An aspartate on one helix of the target, a DUF6573 family protein from Desulfovibrio, offers its carboxylate to two side chains of a 90-residue minibinder at once.

The target sequence: MKDEQFEYIHVYSRRKALEDGVLVDVSEQARQTGFKVPVAVSQALYAGYIAPDEELLKDGQSVEGRLHDLLTMVQAAAVKRWDGSRVEFDCIFLMRPRIIEKVRCVATIGPGDNGEAVLTVFMPLDE

The starting binder: ETEEKKTVIEVPMDGDELSDEQFIELAEKMREERKKVKEEYGDRFNGTYNVPMIDGKKKYKGITLTFKPKKDKNGNPYLEVEITFKIKKQ

Modelled complex:
Amino acid sequence: MKDEQFEYIHVYSRRKALEDGVLVDVSEQARQTGFKVPVAVSQALYAGYIAPDEELLKDGQSVEGRLHDLLTMVQAAAVKRWDGSRVEFDCIFLMRPRIIEKVRCVATIGPGDNGEAVLTVFMPLDE
Amino acid sequence: ETEEKKTVIEVPMDGDELSDEQFIELAEKMREERKKVKEEYGDRFNGTYNVPMIDGKKKYKGITLTFKPKKDKNGNPYLEVEITFKIKKQ
């Protein structure tokens, strides 16, 4: 009797997500902000709100400033609302002259590929 | 190696928060002050900033913001923002 039980097990590792650009590694700046675990941001959050376009750069916005503010908001939200693995918060970004966007963000702590604690920041639609 | 230039801006508050319009006013005032410094000092100033929160002290590359909630003589809350720009010496 031949068992052709085809179990389609697909494990999408954090390493692969980083290689594919689905997650963006921001661990270096996170360490400078005080985090002690690896940190990544979803591609959608990074491309949409962390990386300023040319006009925003001319106005003095920067990736470094926006990341710092996002990561600071994670810390502030975690102090008040952390449930052990997850917190939600709003972050405000200046997107155009006189236009701001309030972006709902989620931060989670969970196991990385080797079981180590890792932090991921994303938007609800990225889940 | 650097020198500092300081200025102060003020924005009305709604209690202990900024409304969207007040936050936009803050962002516009900060943009204008940065633009003046960039025009005056050119390549000696390359500071950047962001405006996501209004608490405490924020250090960005070449710009430091200090936020001080205050009340005017009539008890109306406003936000005083001290902006410190770092300028390279020639």

That aspartate, D69, hydrogen-bonds to N50 in a binder loop and Y60 on the binder's second strand. The same loop follows target G60 to S62, while the binder's first helix covers the target's hydrophobic I92, L94 and I100 and forms salt bridges with its D59 and R98. All structures and binding changes here are computed predictions, not experimental observations. Each candidate is built on the best design so far, the baseline.

The first candidate, E21D+F23Y+Y49R+M53Q, weakens the modelled interaction. The original residues reach target R98, I92, I100, G60 and M73, so much of the interface changes at once. The variant cannot be placed reliably, leaving the cause open.

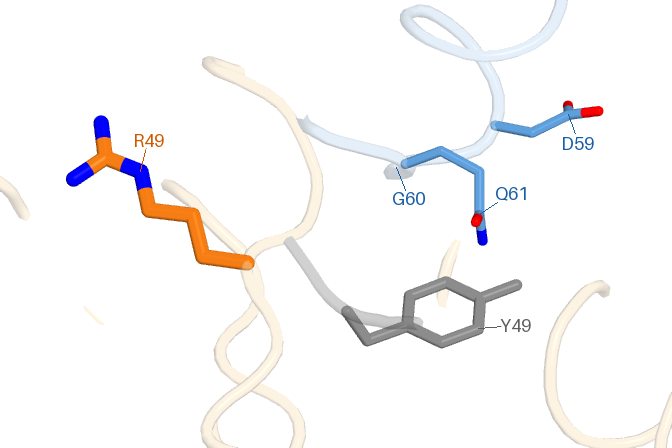
Y49R overlaid on the baseline pose near target D59, G60 and Q61, with the old side chain gray, the new orange and the target blue. Throughout, dashed lines are the polar contacts of just the one model drawn; only those that persist from model to model count as bonds in the text.

With R34F+V51L+P52T+M53S, predicted strength stays about the same. Phenylalanine gives up arginine's hydrogen bond to the target's K58 backbone and lies against D59 and G60. In the loop, threonine adds a hydrogen bond to target D69, while serine nearly loses M73. Gains and losses may cancel, and the baseline stays.

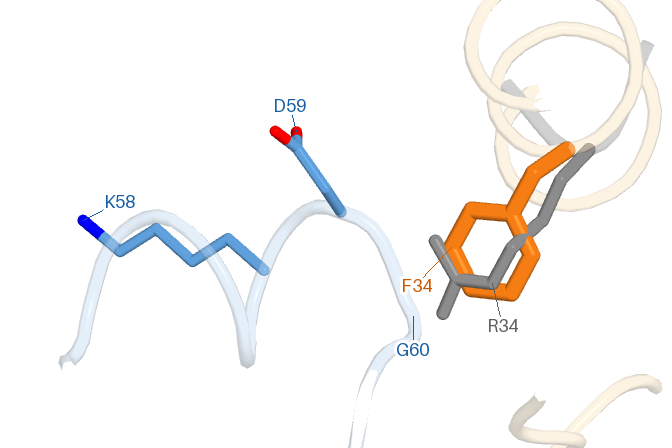
R34F beside target K58, D59 and G60.

D20Q+Y60D makes the modelled interaction much weaker. Binder D20 normally rests on target I100, and Y60 bonds to D69. No dependable pose emerges, but a new carboxylate near D69 could plausibly be repelled.

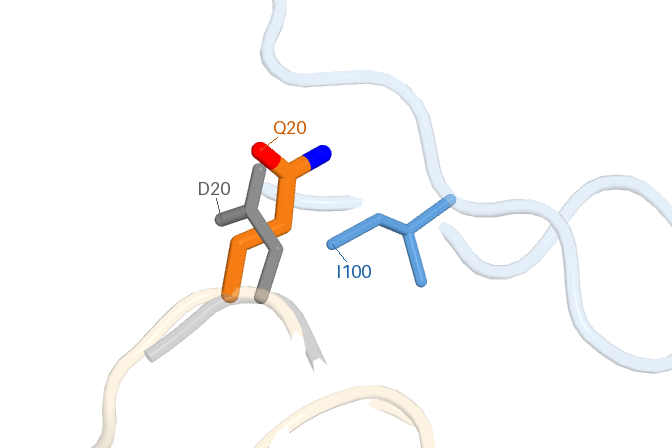
D20Q overlaid on the baseline pose near target I100.

For E21F+I24M+Y49L+Y60W, predicted binding falls sharply. The swaps remove the charge that pairs with target R98 and the hydroxyl that bonds to D69. Without a trustworthy structure, neither loss can be singled out.

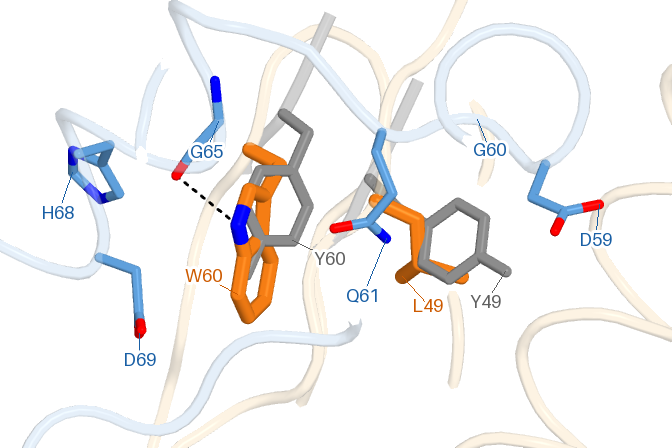
Y60W+Y49L with target G60, H68 and D69.

A27S+T48S gives a weaker modelled interaction. Serine puts a hydroxyl where alanine meets target L94, and the second swap removes a methyl near G60 and S62. Both may cost nonpolar contact, though the variant's placement is uncertain.

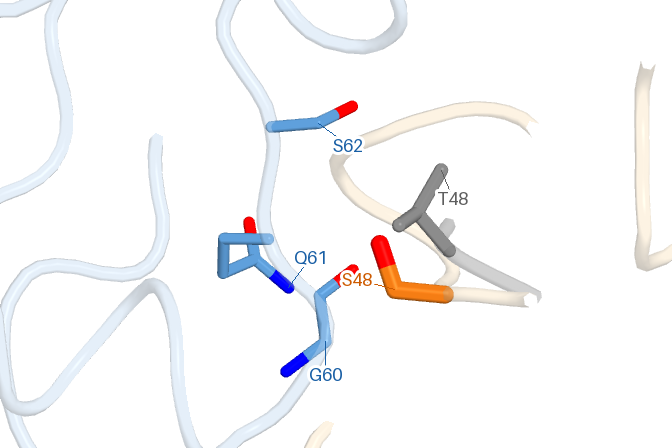
T48S overlaid on the baseline pose near target G60, Q61 and S62.

With A27Y+R34Y+P52S+K59R, the modelled interaction becomes much stronger. On the helix, Y27 spans target L94 and I100, where alanine reaches only L94, and Y34 covers target D59 and G60. In the loop, S52 hydrogen-bonds to D69 through its backbone, which as proline has no NH to donate, and also bonds to the target's I92 backbone. Binder R59 merely grazes H68. Broader packing and new hydrogen bonds may both contribute, and all four swaps enter the baseline.

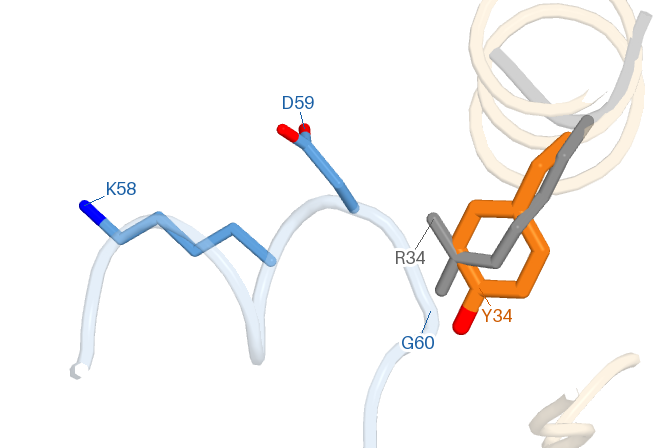
R34Y beside target K58, D59 and G60.

Y27I+R31Q greatly weakens the predicted interaction. Isoleucine keeps target L94 but misses I100, and glutamine turns the salt bridge with target D59 into a hydrogen bond. Either helix swap could be responsible, and a new salt bridge from binder E28 to R98 apparently cannot compensate.

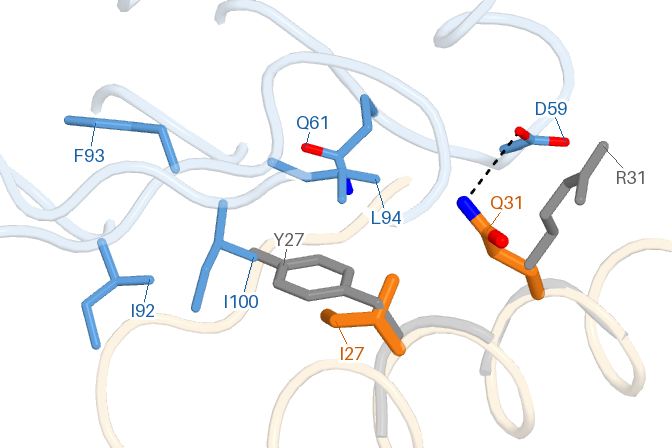
Y27I+R31Q with target D59, L94 and I100.

E21D+E28V+N50L+R59Q also comes out much weaker in the model. The two helix swaps largely let go of target R98. Leucine still fits against target R66 and D69 but cannot replace asparagine's hydrogen bond, probably a poor exchange beside a carboxylate.

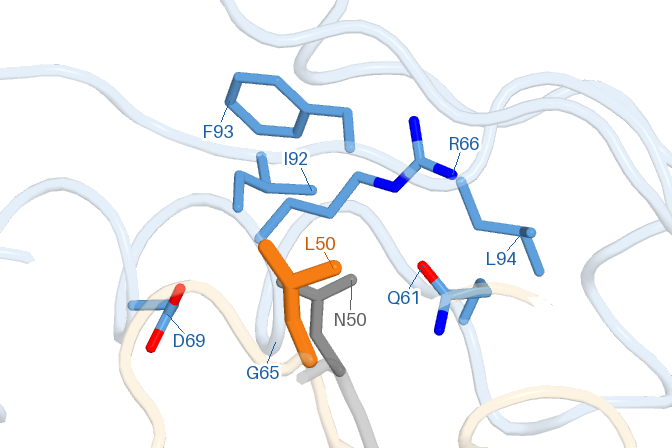
N50L among target R66, D69 and F93.

Under D20E+E28Y+Y49S+N50I, modelled binding drops steeply. Y28 finds contacts with target L94 and R98, but loop residues 49 and 50 almost disengage. The binder shifts, and its Y34 leaves target D59 and G60, suggesting that the loop helps position the helix.

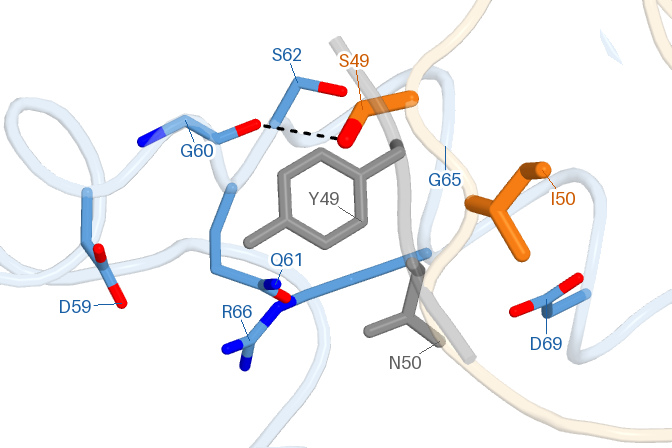
Y49S+N50I with target G60, S62 and D69.

Y27L+Y34V leaves the modelled interaction far weaker. Leucine retains target L94 and I100, whereas the short valine scarcely reaches D59 and G60. That points toward position 34, although binder D20 and F23 also lose their hold on I100.

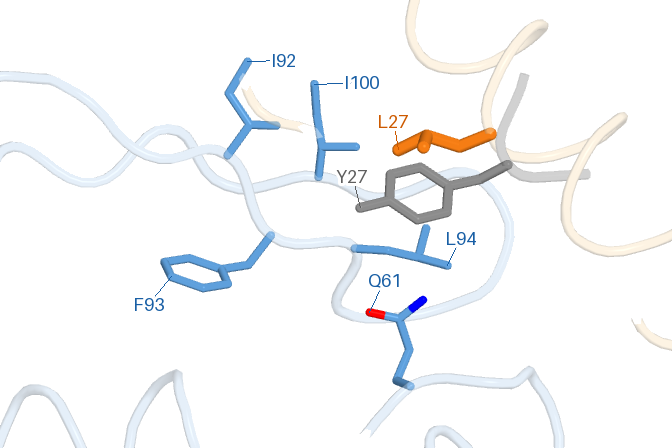
Y27L near target I92, L94 and I100.

The predicted interaction weakens with E28K+Y34F. Phenylalanine preserves the ring's contacts with target D59 and G60, while lysine brings a like charge toward target R98 and hardly meets it. Repulsion is a reasonable guess, but the missing hydroxyl may matter too.

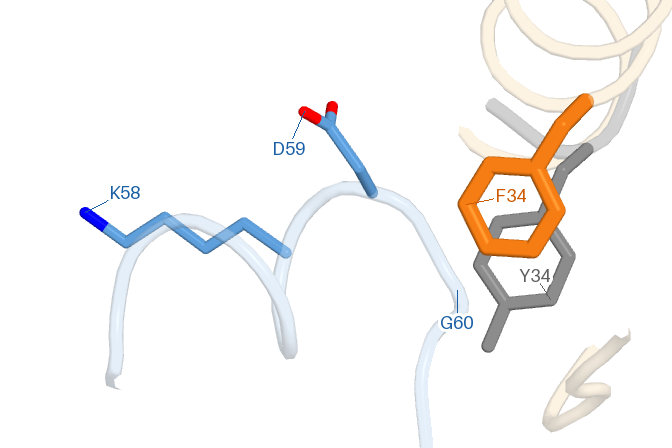
Y34F beside target K58, D59 and G60.

I24D+Y34N produces a much weaker modelled interaction. Small polar groups replace an isoleucine lying on target R98 and I100 and a ring lying on D59 and G60. Lost packing is plausible, though there is no reliable pose to check.

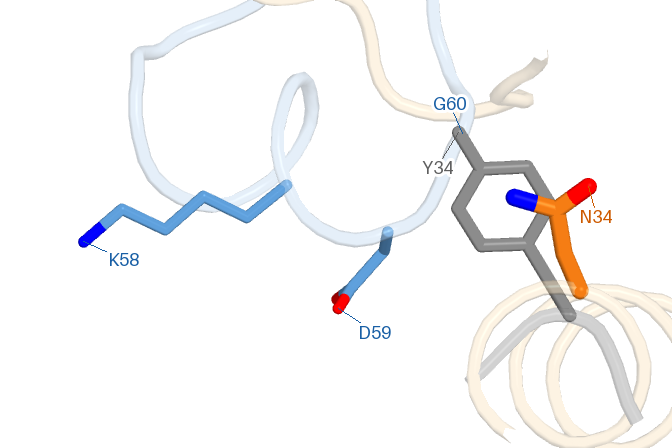
Y34N overlaid on the baseline pose near target K58, D59 and G60.

Y34D+M53F+R59P+Y60W weakens predicted binding by a wide margin. Its geometry is unresolved, and there are several suspects: an acid near target D59, a rigid ring at T72 and M73, a proline in the binder's strand, and loss of the hydroxyl that bonds to D69.

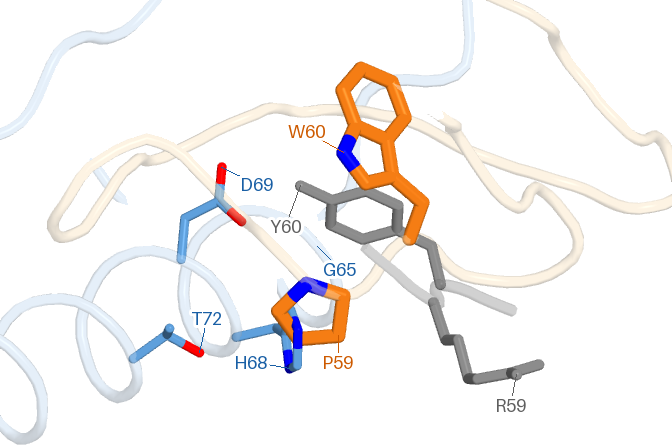
Y60W+R59P overlaid on the baseline pose near target H68 and D69.

With T2I+V8T, the modelled interaction gets stronger. Both sit on the first strand, without persistent target contact before or after. Elsewhere, binder T48 gains a hydrogen bond to the target's G60 backbone and S52 gains one to D69, while some packing disappears. The contacts do not explain how these swaps act, but both are carried forward.

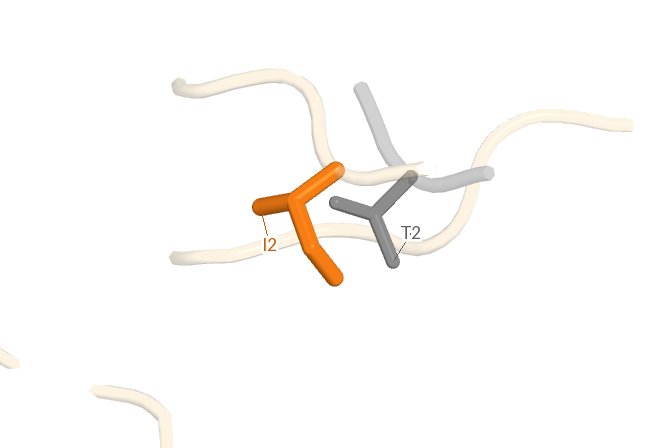
T2I, with no target residue close enough to draw.

I24K+S52N leaves predicted strength essentially unchanged. Lysine keeps target I100 but loses R98, and asparagine reproduces serine's hydrogen bonds to D69 and the I92 backbone. Position 52 seems to accept another small polar residue, though neither swap is kept.

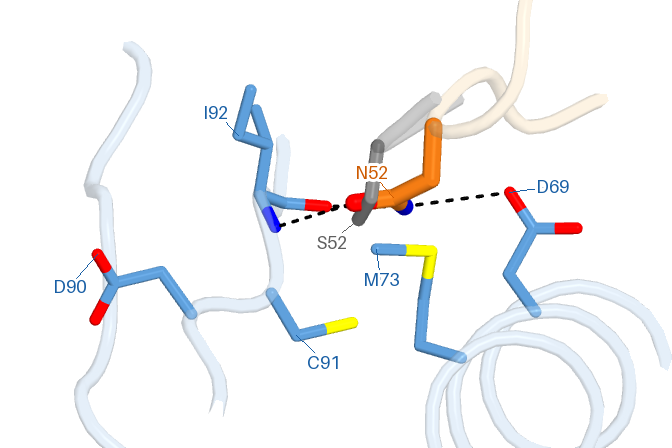
S52N among target D69, M73 and I92.

R31S alone strengthens the modelled interaction and joins the baseline. By now the arginine only leans on target D59, whereas serine also hydrogen-bonds to it. Binder E28 gains a salt bridge to R98 and K35 reaches target K58, so the smaller side chain may let the helix settle better.

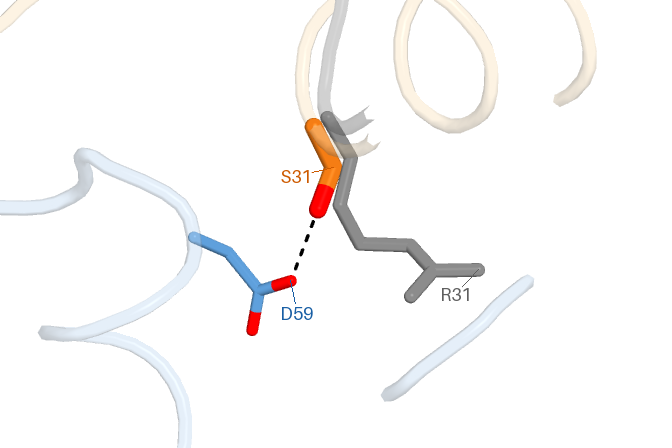
R31S beside target D59.

Y60T makes little difference to modelled binding and is not retained. The tyrosine's hydrogen bond to target D69 goes, along with most of its contact with H68. The binder's own K58 forms a salt bridge to D69, which may make up the loss.

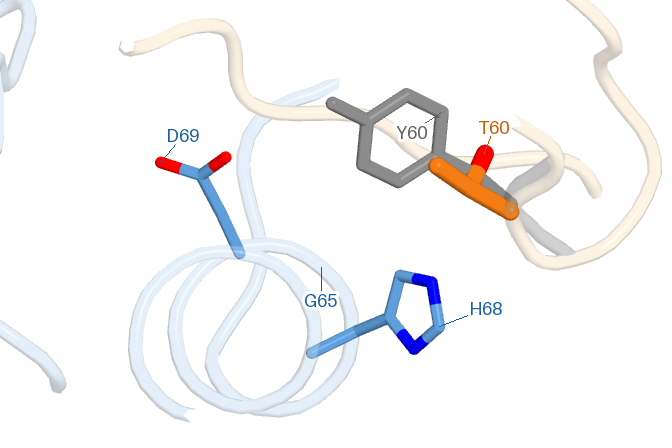
Y60T near target G65, H68 and D69.

With Y49R+S52I, the modelled interaction gets much weaker. Arginine keeps the backbone pairing with target G60 and adds a salt bridge to D59. Isoleucine nestles against target C91 to F93 but loses serine's hydrogen bonds to D69 and I92. That looks the likelier cost, although the swaps are not tested separately.

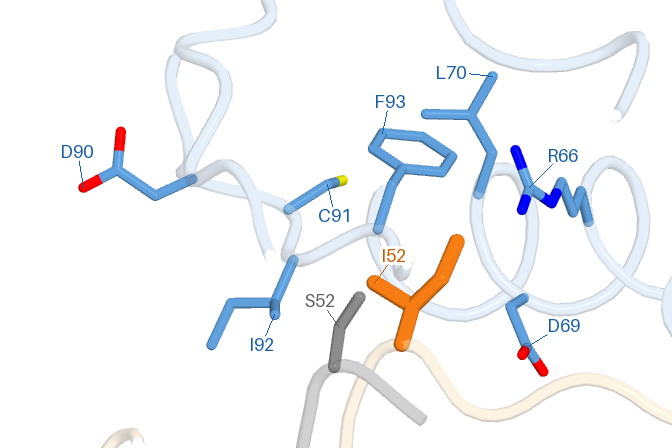
S52I among target D69, C91, I92 and F93.

The best design carries T2I+V8T+A27Y+R31S+R34Y+P52S+K59R. Its interface is confidently modelled, and its predicted interaction is much stronger than the starting binder's.

Its sequence: EIEEKKTTIEVPMDGDELSDEQFIELYEKMSEEYKKVKEEYGDRFNGTYNVSMIDGKKRYKGITLTFKPKKDKNGNPYLEVEITFKIKKQ

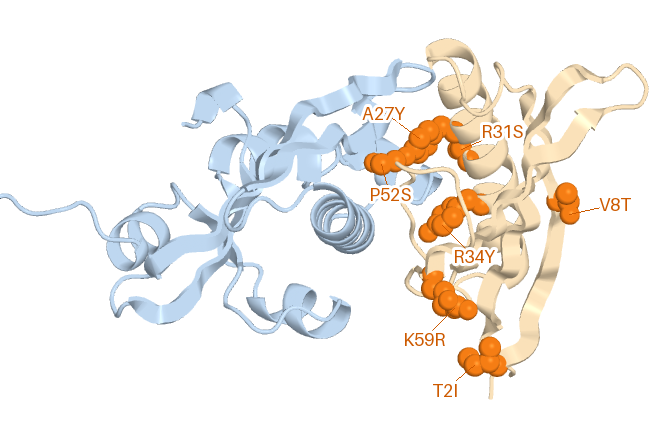
The final complex, target pale blue and binder pale orange, with side chains that differ from the start as orange spheres.

Against this target, the predictions favor a helix that supplies broad packing beside a loop that supplies hydrogen bonds. On the binder's helix, that means hydrophobic F23, I24 and Y27 over target I92, L94 and I100, with glutamates at 21 and 28 for R98. Target D59 and G60 suit a tyrosine at binder position 34, with a small hydrogen-bonding serine at 31. In the loop, the predictions favor T48 and Y49 along target G60 to S62, and N50 plus a small polar residue at 52 to satisfy both D69 and the I92 backbone. The binder's Y60 can give way to threonine.

The things to avoid are aliphatic replacements for binder N50 or S52, replacing Y49, shrinking Y34, and placing like charges opposite target D59, D69 or R98. These cautions are inferred from combined swaps, since only R31S and Y60T are modelled on their own.